Interviewer: Which surface does this nanobody cover on its target, the UPF0235 protein DMG21_15615 from an Acidobacteriota bacterium?

The target sequence is MTDFRIEGKNLTFWVTVKPKSSRERLSTSSSGELCLAVHAPPVEGLANQACVRLLAESLGLPKNSIAIVAGRRSRRKLIRISGNACAGALSKLKALAGEGRSNR

The starting nanobody is EVQLVESGGGLVQAGGSLRLSCAASGSISSFRLVGWYRQAPGKQRVVVASISPSGITLYSNSVKGRFTISRDNAKNTVYLQMNSLKPEDTAVYYCWLTSISNREYWGQGTQVTVSS

This is the structural model for those sequences.
């Protein structure tokens, strides 16, 4: 279950990174967790770079507005999006996270 | 500067299809994200779909599986194919683009009305 936290112009949320994926995408699991599938292998620097890049690309943000603030050595990472981009990013993430099993 | 012009809206019966087009003038090749928002009467404008320069797509939960976003770079045009339309899809649809300089650009909007 993804919990979005806003403090001023900082948006924080957890993602789970799936390395060595054949397709790169930002999606939600059946439990509502945000997932990032990346091509990168499970090597800290490569996986972290892929995580930030995929978020930036998926949400239309500059990379420098995105940081991994916890879990840099873990598949489960705490992301911070900072600055004026927060509202637009939250809107897109909420639209995606409303992804549940609405039909079979 | 970038200018966005939508077309393809209209009135359609539930279950039908429409294809929206968004023609862009200017440097669309230097964008961060392009896509579609919609605004239903009395509601806030919300994202429908987006596509990145590398082709990574994102869809809102309410349209996933029914709508498809695509680009034709040669024509500087973004499309939204809307299938299996429902009355709740009734809204003004806006083309939207974020440039590499982080400026946002919006089209004028095109009305889509889905009758039962």

Designer: It covers the ends of two helices and their adjoining loops. One stretch includes the target's Glu57, Leu59 and Gly60, the other Lys92 and Ala95. Numbering is sequential along each chain, without an antibody scheme. All structures and binding effects here are model predictions, untested by experiment.

Interviewer: What does mutating the binder's leucine 33 to tryptophan, in CDR1, do?

Designer: Predicted binding is greatly reduced. Leucine rests against the target's Leu59, Gly60 and Lys92, whereas the tryptophan candidate finds no reliable placement. The ring is probably too bulky there.

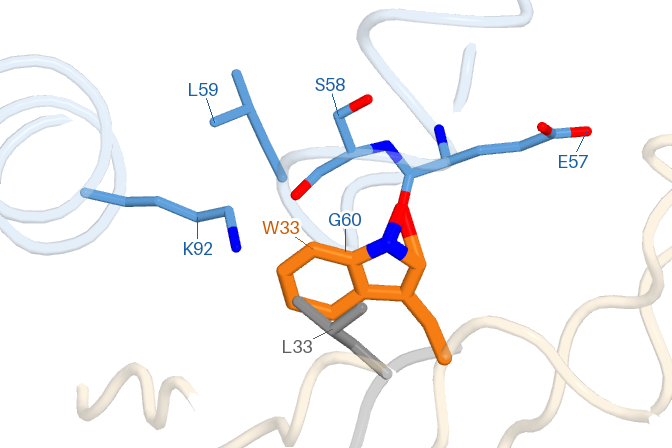
Leucine 33 to tryptophan near target Leu59, Gly60 and Lys92, with the old side chain gray, the new orange and the target blue. Only one of the repeated predictions is pictured each time, with dashes for its possible hydrogen bonds; some don't hold up in repeat predictions, and the text doesn't count them.

Interviewer: And serine 50 to tryptophan, in CDR2?

Designer: Predicted binding is improved. Serine only grazes the target's Ser58. Tryptophan hydrogen-bonds to that residue's backbone and lies against Lys92 and Leu96, apparently filling space between the helices. The binder's Leu58 also gains target Leu26 and Leu96, although Arg32 loses target Leu61 and Ile56 loses target Leu54. This becomes the template, the best design so far, on which further mutations are made.

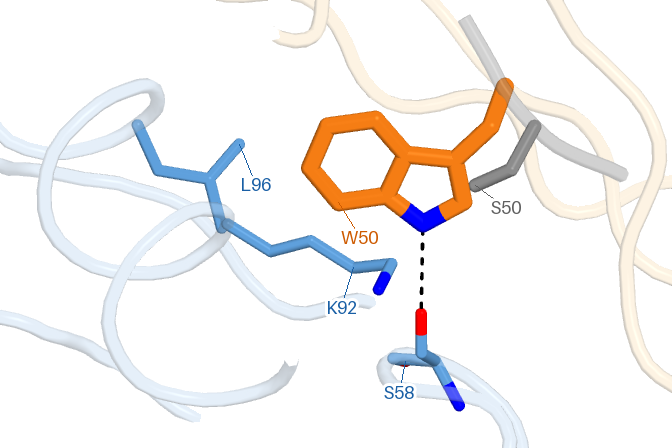
Serine 50 to tryptophan, with target Ser58, Lys92 and Leu96.

Interviewer: What about serine 99 to glycine, in CDR3?

Designer: That sharply reduces predicted binding, and no dependable complex emerges. The serine has no lasting hold on the target, so contacts don't explain it. Glycine might loosen the loop.

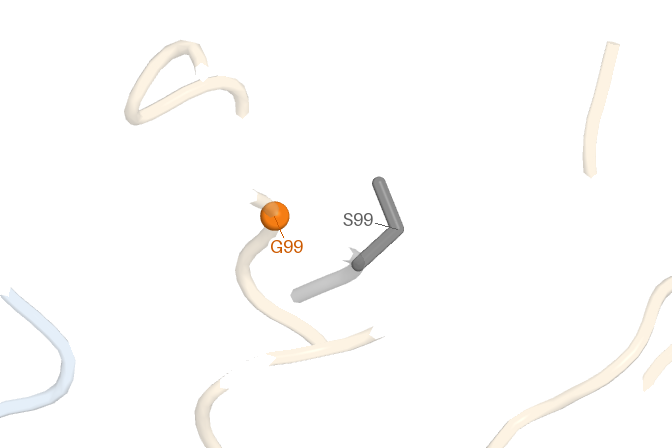
Serine 99 to glycine, with no target residue close enough to draw.

Interviewer: Back in CDR2, how does isoleucine 56 to phenylalanine fare?

Designer: Predicted binding is much reduced. Isoleucine leans on the target's Glu57, but with phenylalanine the docking becomes uncertain. A longer, flat ring may not fit where the branched chain does.

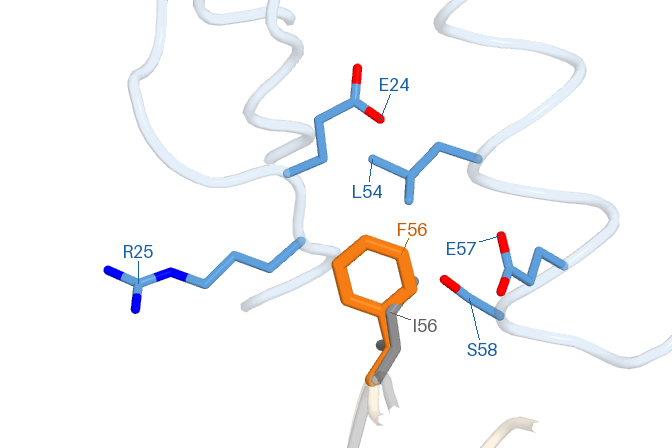
Isoleucine 56 to phenylalanine, overlaid on the template's pose near target Leu54, Glu57 and Ser58.

Interviewer: And serine 52 to glycine, in the same loop?

Designer: The candidate's predicted binding is heavily reduced. Serine touches and hydrogen-bonds to the target's Glu57. Glycine has no hydroxyl to offer the carboxylate, which plausibly explains why no convincing pose remains.

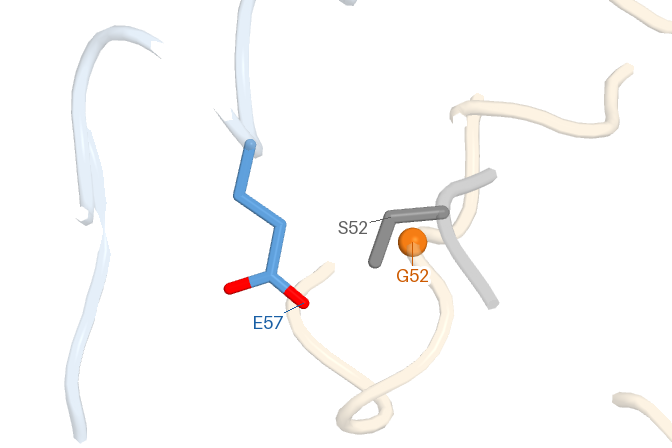
Serine 52 to glycine beside target Glu57.

Interviewer: What follows from asparagine 102 to alanine, in CDR3?

Designer: Predicted binding is greatly reduced, and the nanobody's position is unresolved. Asparagine merely brushes the target's Gly60 and Pro62, too little to account for such a loss.

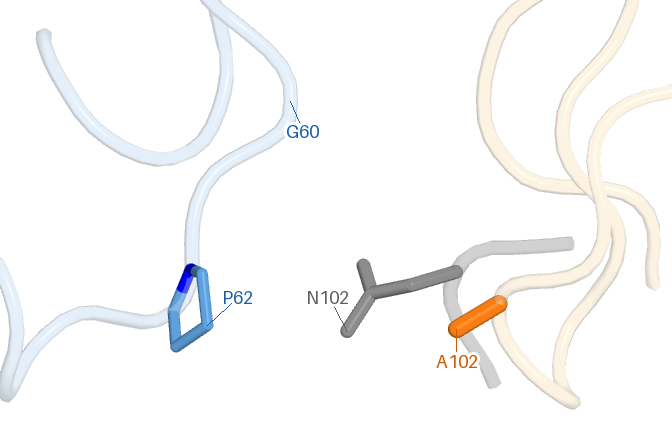
Asparagine 102 to alanine, overlaid on the template's pose near target Gly60 and Pro62.

Interviewer: How about tyrosine 59 to alanine, in CDR2?

Designer: Predicted binding is essentially unchanged. Tyrosine skims the target's Ala95 and Leu96, and alanine still skims Leu96, so the ring seems to contribute little. The template keeps tyrosine.

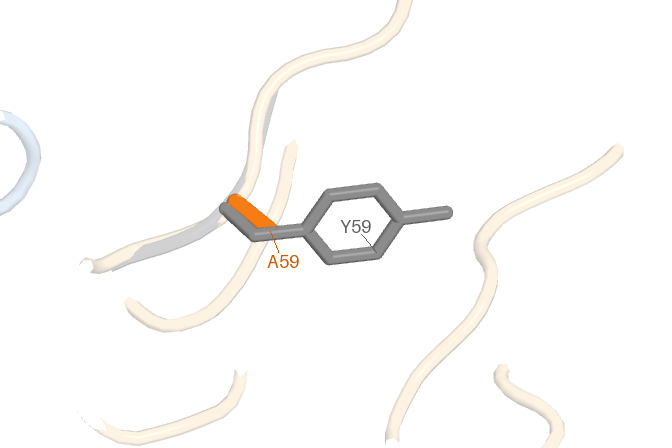
Tyrosine 59 to alanine, with no target residue within drawing range.

Interviewer: What if CDR2 takes proline 53 to glycine, serine 54 to arginine and tyrosine 59 to histidine together?

Designer: Together they improve predicted binding. Proline makes no steady contact, while Gly53 hydrogen-bonds through its backbone to the target's Glu57, perhaps using the amide hydrogen that proline lacks. Arg54 replaces serine's hydrogen bond to Glu57 with a backbone one and also packs against it. His59 hardly meets target Leu96, and the framework's Lys64 gains a hydrogen bond to target Thr28. No single mutation can be credited, and all three enter the template.

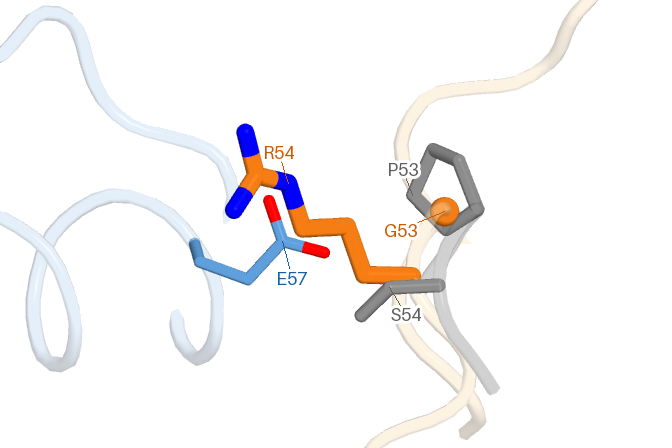
Serine 54 to arginine and proline 53 to glycine, with target Glu57.

Interviewer: On that template, what does serine 52 to threonine do?

Designer: It leaves predicted binding about unchanged. Threonine keeps the hydrogen bond and packing with the target's Glu57 and adds contact with Ser58, consistent with the hydroxyl being what matters. The binder's Arg54 gains a salt bridge to Glu57, while Lys64 loses its bond to target Thr28. Serine stays.

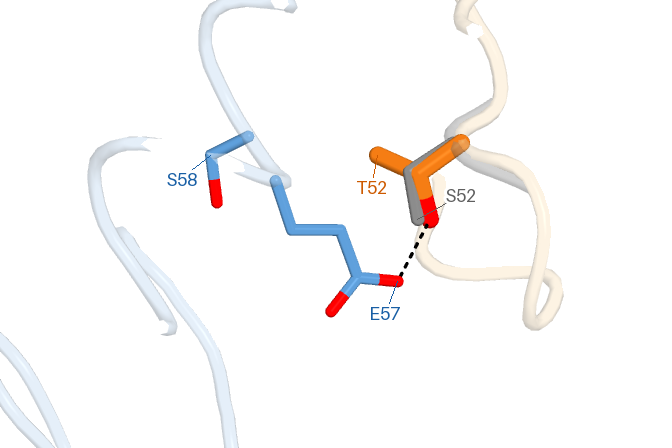
Serine 52 to threonine, with target Glu57 and Ser58.

Interviewer: And leucine 33 to serine, arginine 54 to lysine and histidine 59 to isoleucine, combined?

Designer: Predicted binding is strongly reduced. Ser33 hydrogen-bonds to the target's Lys92 but gives up leucine's packing. Lys54 touches target Glu57 without the backbone bond, and Ile59 remains marginal. The binder's Ser52 trades its hold on the Glu57 side chain for a backbone bond, and its Leu58 loses target Leu26. New contacts from Arg32 to target Pro62 and Val47 to target Ser91 apparently cannot compensate, though the blame can't be assigned to one mutation.

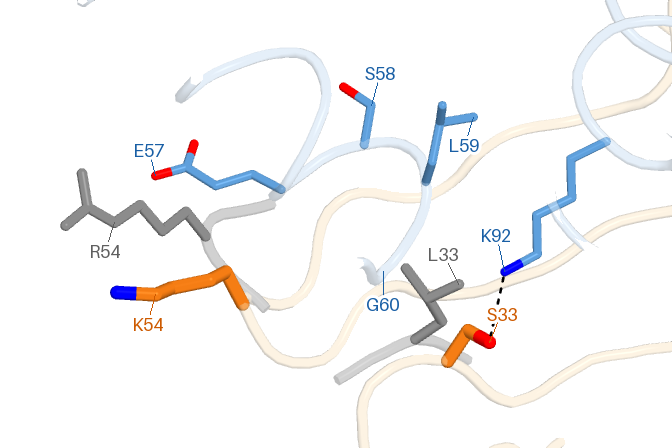
Leucine 33 to serine and arginine 54 to lysine, with target Glu57, Leu59, Gly60 and Lys92.

Interviewer: What about leucine 33 to phenylalanine alone?

Designer: Here predicted binding is greatly reduced. Leucine's fit against target Leu59, Gly60 and Lys92 gives way to an uncertain complex. Phenylalanine is hydrophobic too, so shape probably matters as well as chemistry.

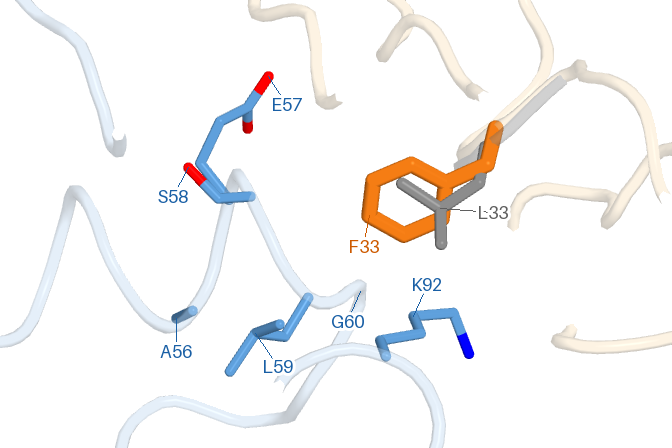
Leucine 33 to phenylalanine, overlaid on the template's pose near target Leu59, Gly60 and Lys92.

Interviewer: And the binder's leucine 58 to tyrosine, in CDR2?

Designer: This mutation markedly reduces predicted binding. Leucine nestles against the target's Leu26, Ser58 and Leu96, while the tyrosine candidate has no settled pose. That largely nonpolar patch may lack room for a ring with a polar tip.

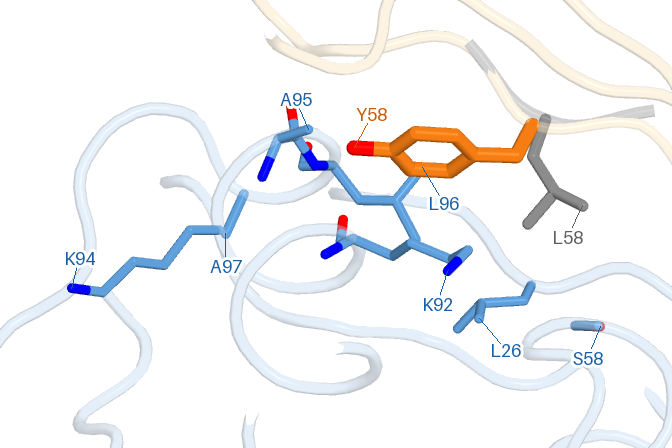
Leucine 58 to tyrosine, overlaid on the template's pose near target Leu26, Ser58 and Leu96.

Interviewer: How does leucine 33 to proline with arginine 54 to isoleucine turn out?

Designer: Predicted binding is severely reduced, with no trustworthy arrangement. The original residues engage the target's Leu59, Gly60 and Lys92, and its Glu57, respectively. Proline could distort the backbone, and isoleucine removes a positive charge beside an acid. Either or both could be responsible.

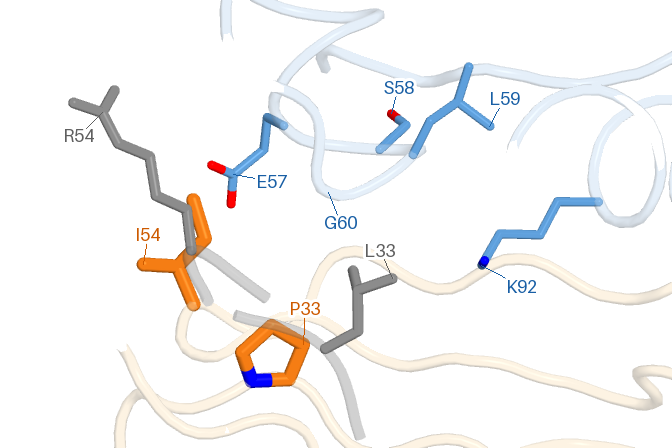
Leucine 33 to proline and arginine 54 to isoleucine, overlaid on the template's pose near target Glu57, Leu59 and Lys92.

Interviewer: What about serine 52 to valine and arginine 54 to lysine, plus tryptophan 96 to tyrosine in CDR3?

Designer: The combination greatly reduces predicted binding and can't be placed reliably. In the template, Ser52 and Arg54 hold the target's Glu57, and Trp96 lies against its Lys92. Valine resembles the tolerated threonine without its hydroxyl, making it a suspect, but the effects aren't separable.

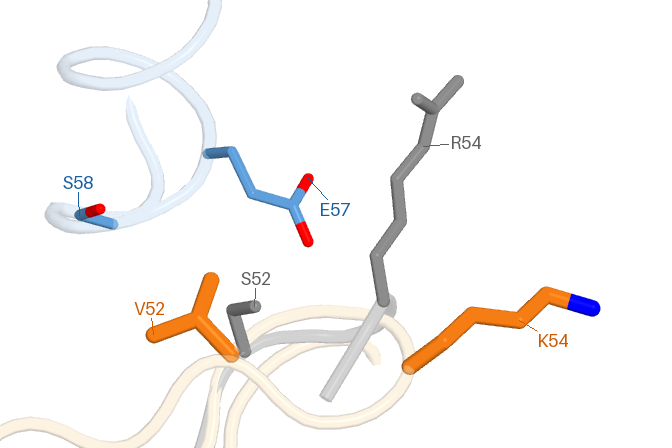
Serine 52 to valine and arginine 54 to lysine, overlaid on the template's pose near target Glu57 and Ser58.

Interviewer: And leucine 33 to phenylalanine, glycine 53 to arginine and leucine 58 to phenylalanine?

Designer: Predicted binding is very much reduced. Without a clear pose, neither leucine's packing nor Gly53's bond to target Glu57 has a dependable replacement. Phe33 is damaging by itself, so this says little about the other two.

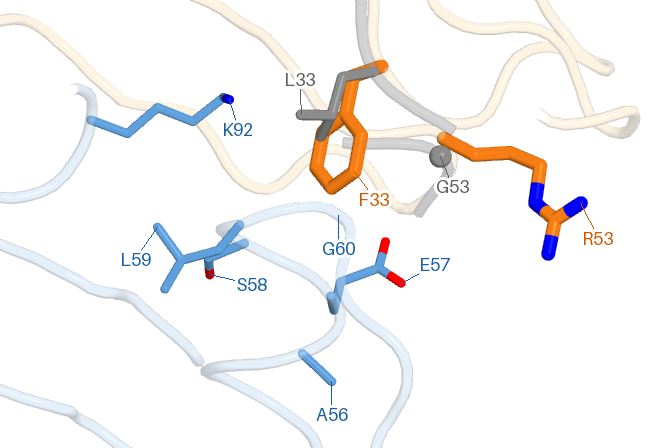
Leucine 33 to phenylalanine and glycine 53 to arginine, overlaid on the template's pose near target Glu57, Leu59 and Lys92.

Interviewer: What happens with the binder's threonine 57 to glutamate, in CDR2, and asparagine 102 to glycine?

Designer: Predicted binding is improved, and both join the template. Neither position touches the target steadily before or after, so contacts offer no explanation. Loop shape might matter, especially since alanine at 102 fares so differently, albeit on an earlier template.

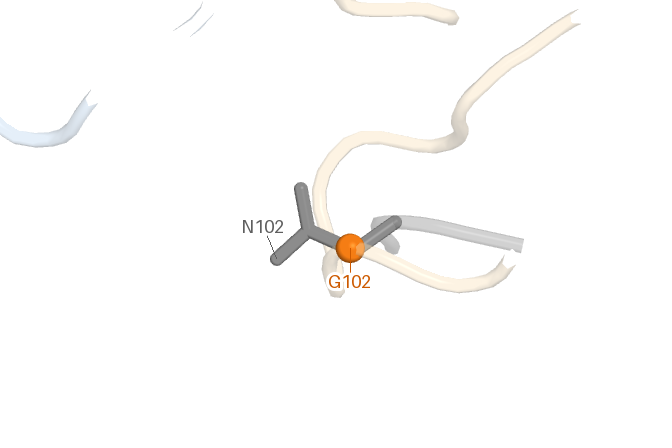
Asparagine 102 to glycine, with no target residue near enough to show.

Interviewer: Which design comes out best overall?

Designer: That last candidate, carrying Trp50, Gly53, Arg54, Glu57, His59 and Gly102. Its predicted binding is greatly improved over the start, and its interface is modelled with confidence.

Its sequence is EVQLVESGGGLVQAGGSLRLSCAASGSISSFRLVGWYRQAPGKQRVVVAWISGRGIELHSNSVKGRFTISRDNAKNTVYLQMNSLKPEDTAVYYCWLTSISGREYWGQGTQVTVSS

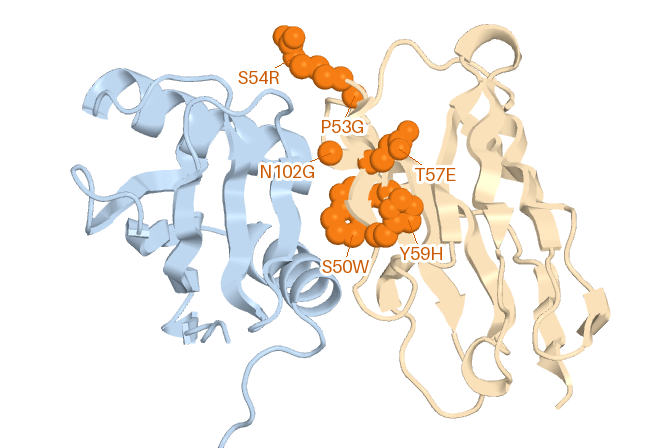
The final complex, target pale blue and binder pale orange, with side chains that differ from the start as orange spheres.

Interviewer: So what does this target want from a binder?

Designer: The predictions favor surrounding the target's Glu57 with hydrogen bonds, from a small hydroxyl side chain at binder position 52 and the backbones of Gly53 and Arg54, with Ile56 packed alongside. They favor tryptophan at 50, bridging target Ser58, Lys92 and Leu96, and leucines at 33 and 58 for the neighboring nonpolar patches. The binder's Val47 and Trp96 support the contact with target Lys92, while its Asn61 makes a backbone hydrogen bond with target Ala95.

They argue against aromatic rings at binder positions 33, 56 and 58, and against losing the hydroxyl at 52. Position 59 appears tolerant, but CDR3 calls for care, since glycine at 99 and alanine at 102 reduce predicted binding despite little or no contact with the target.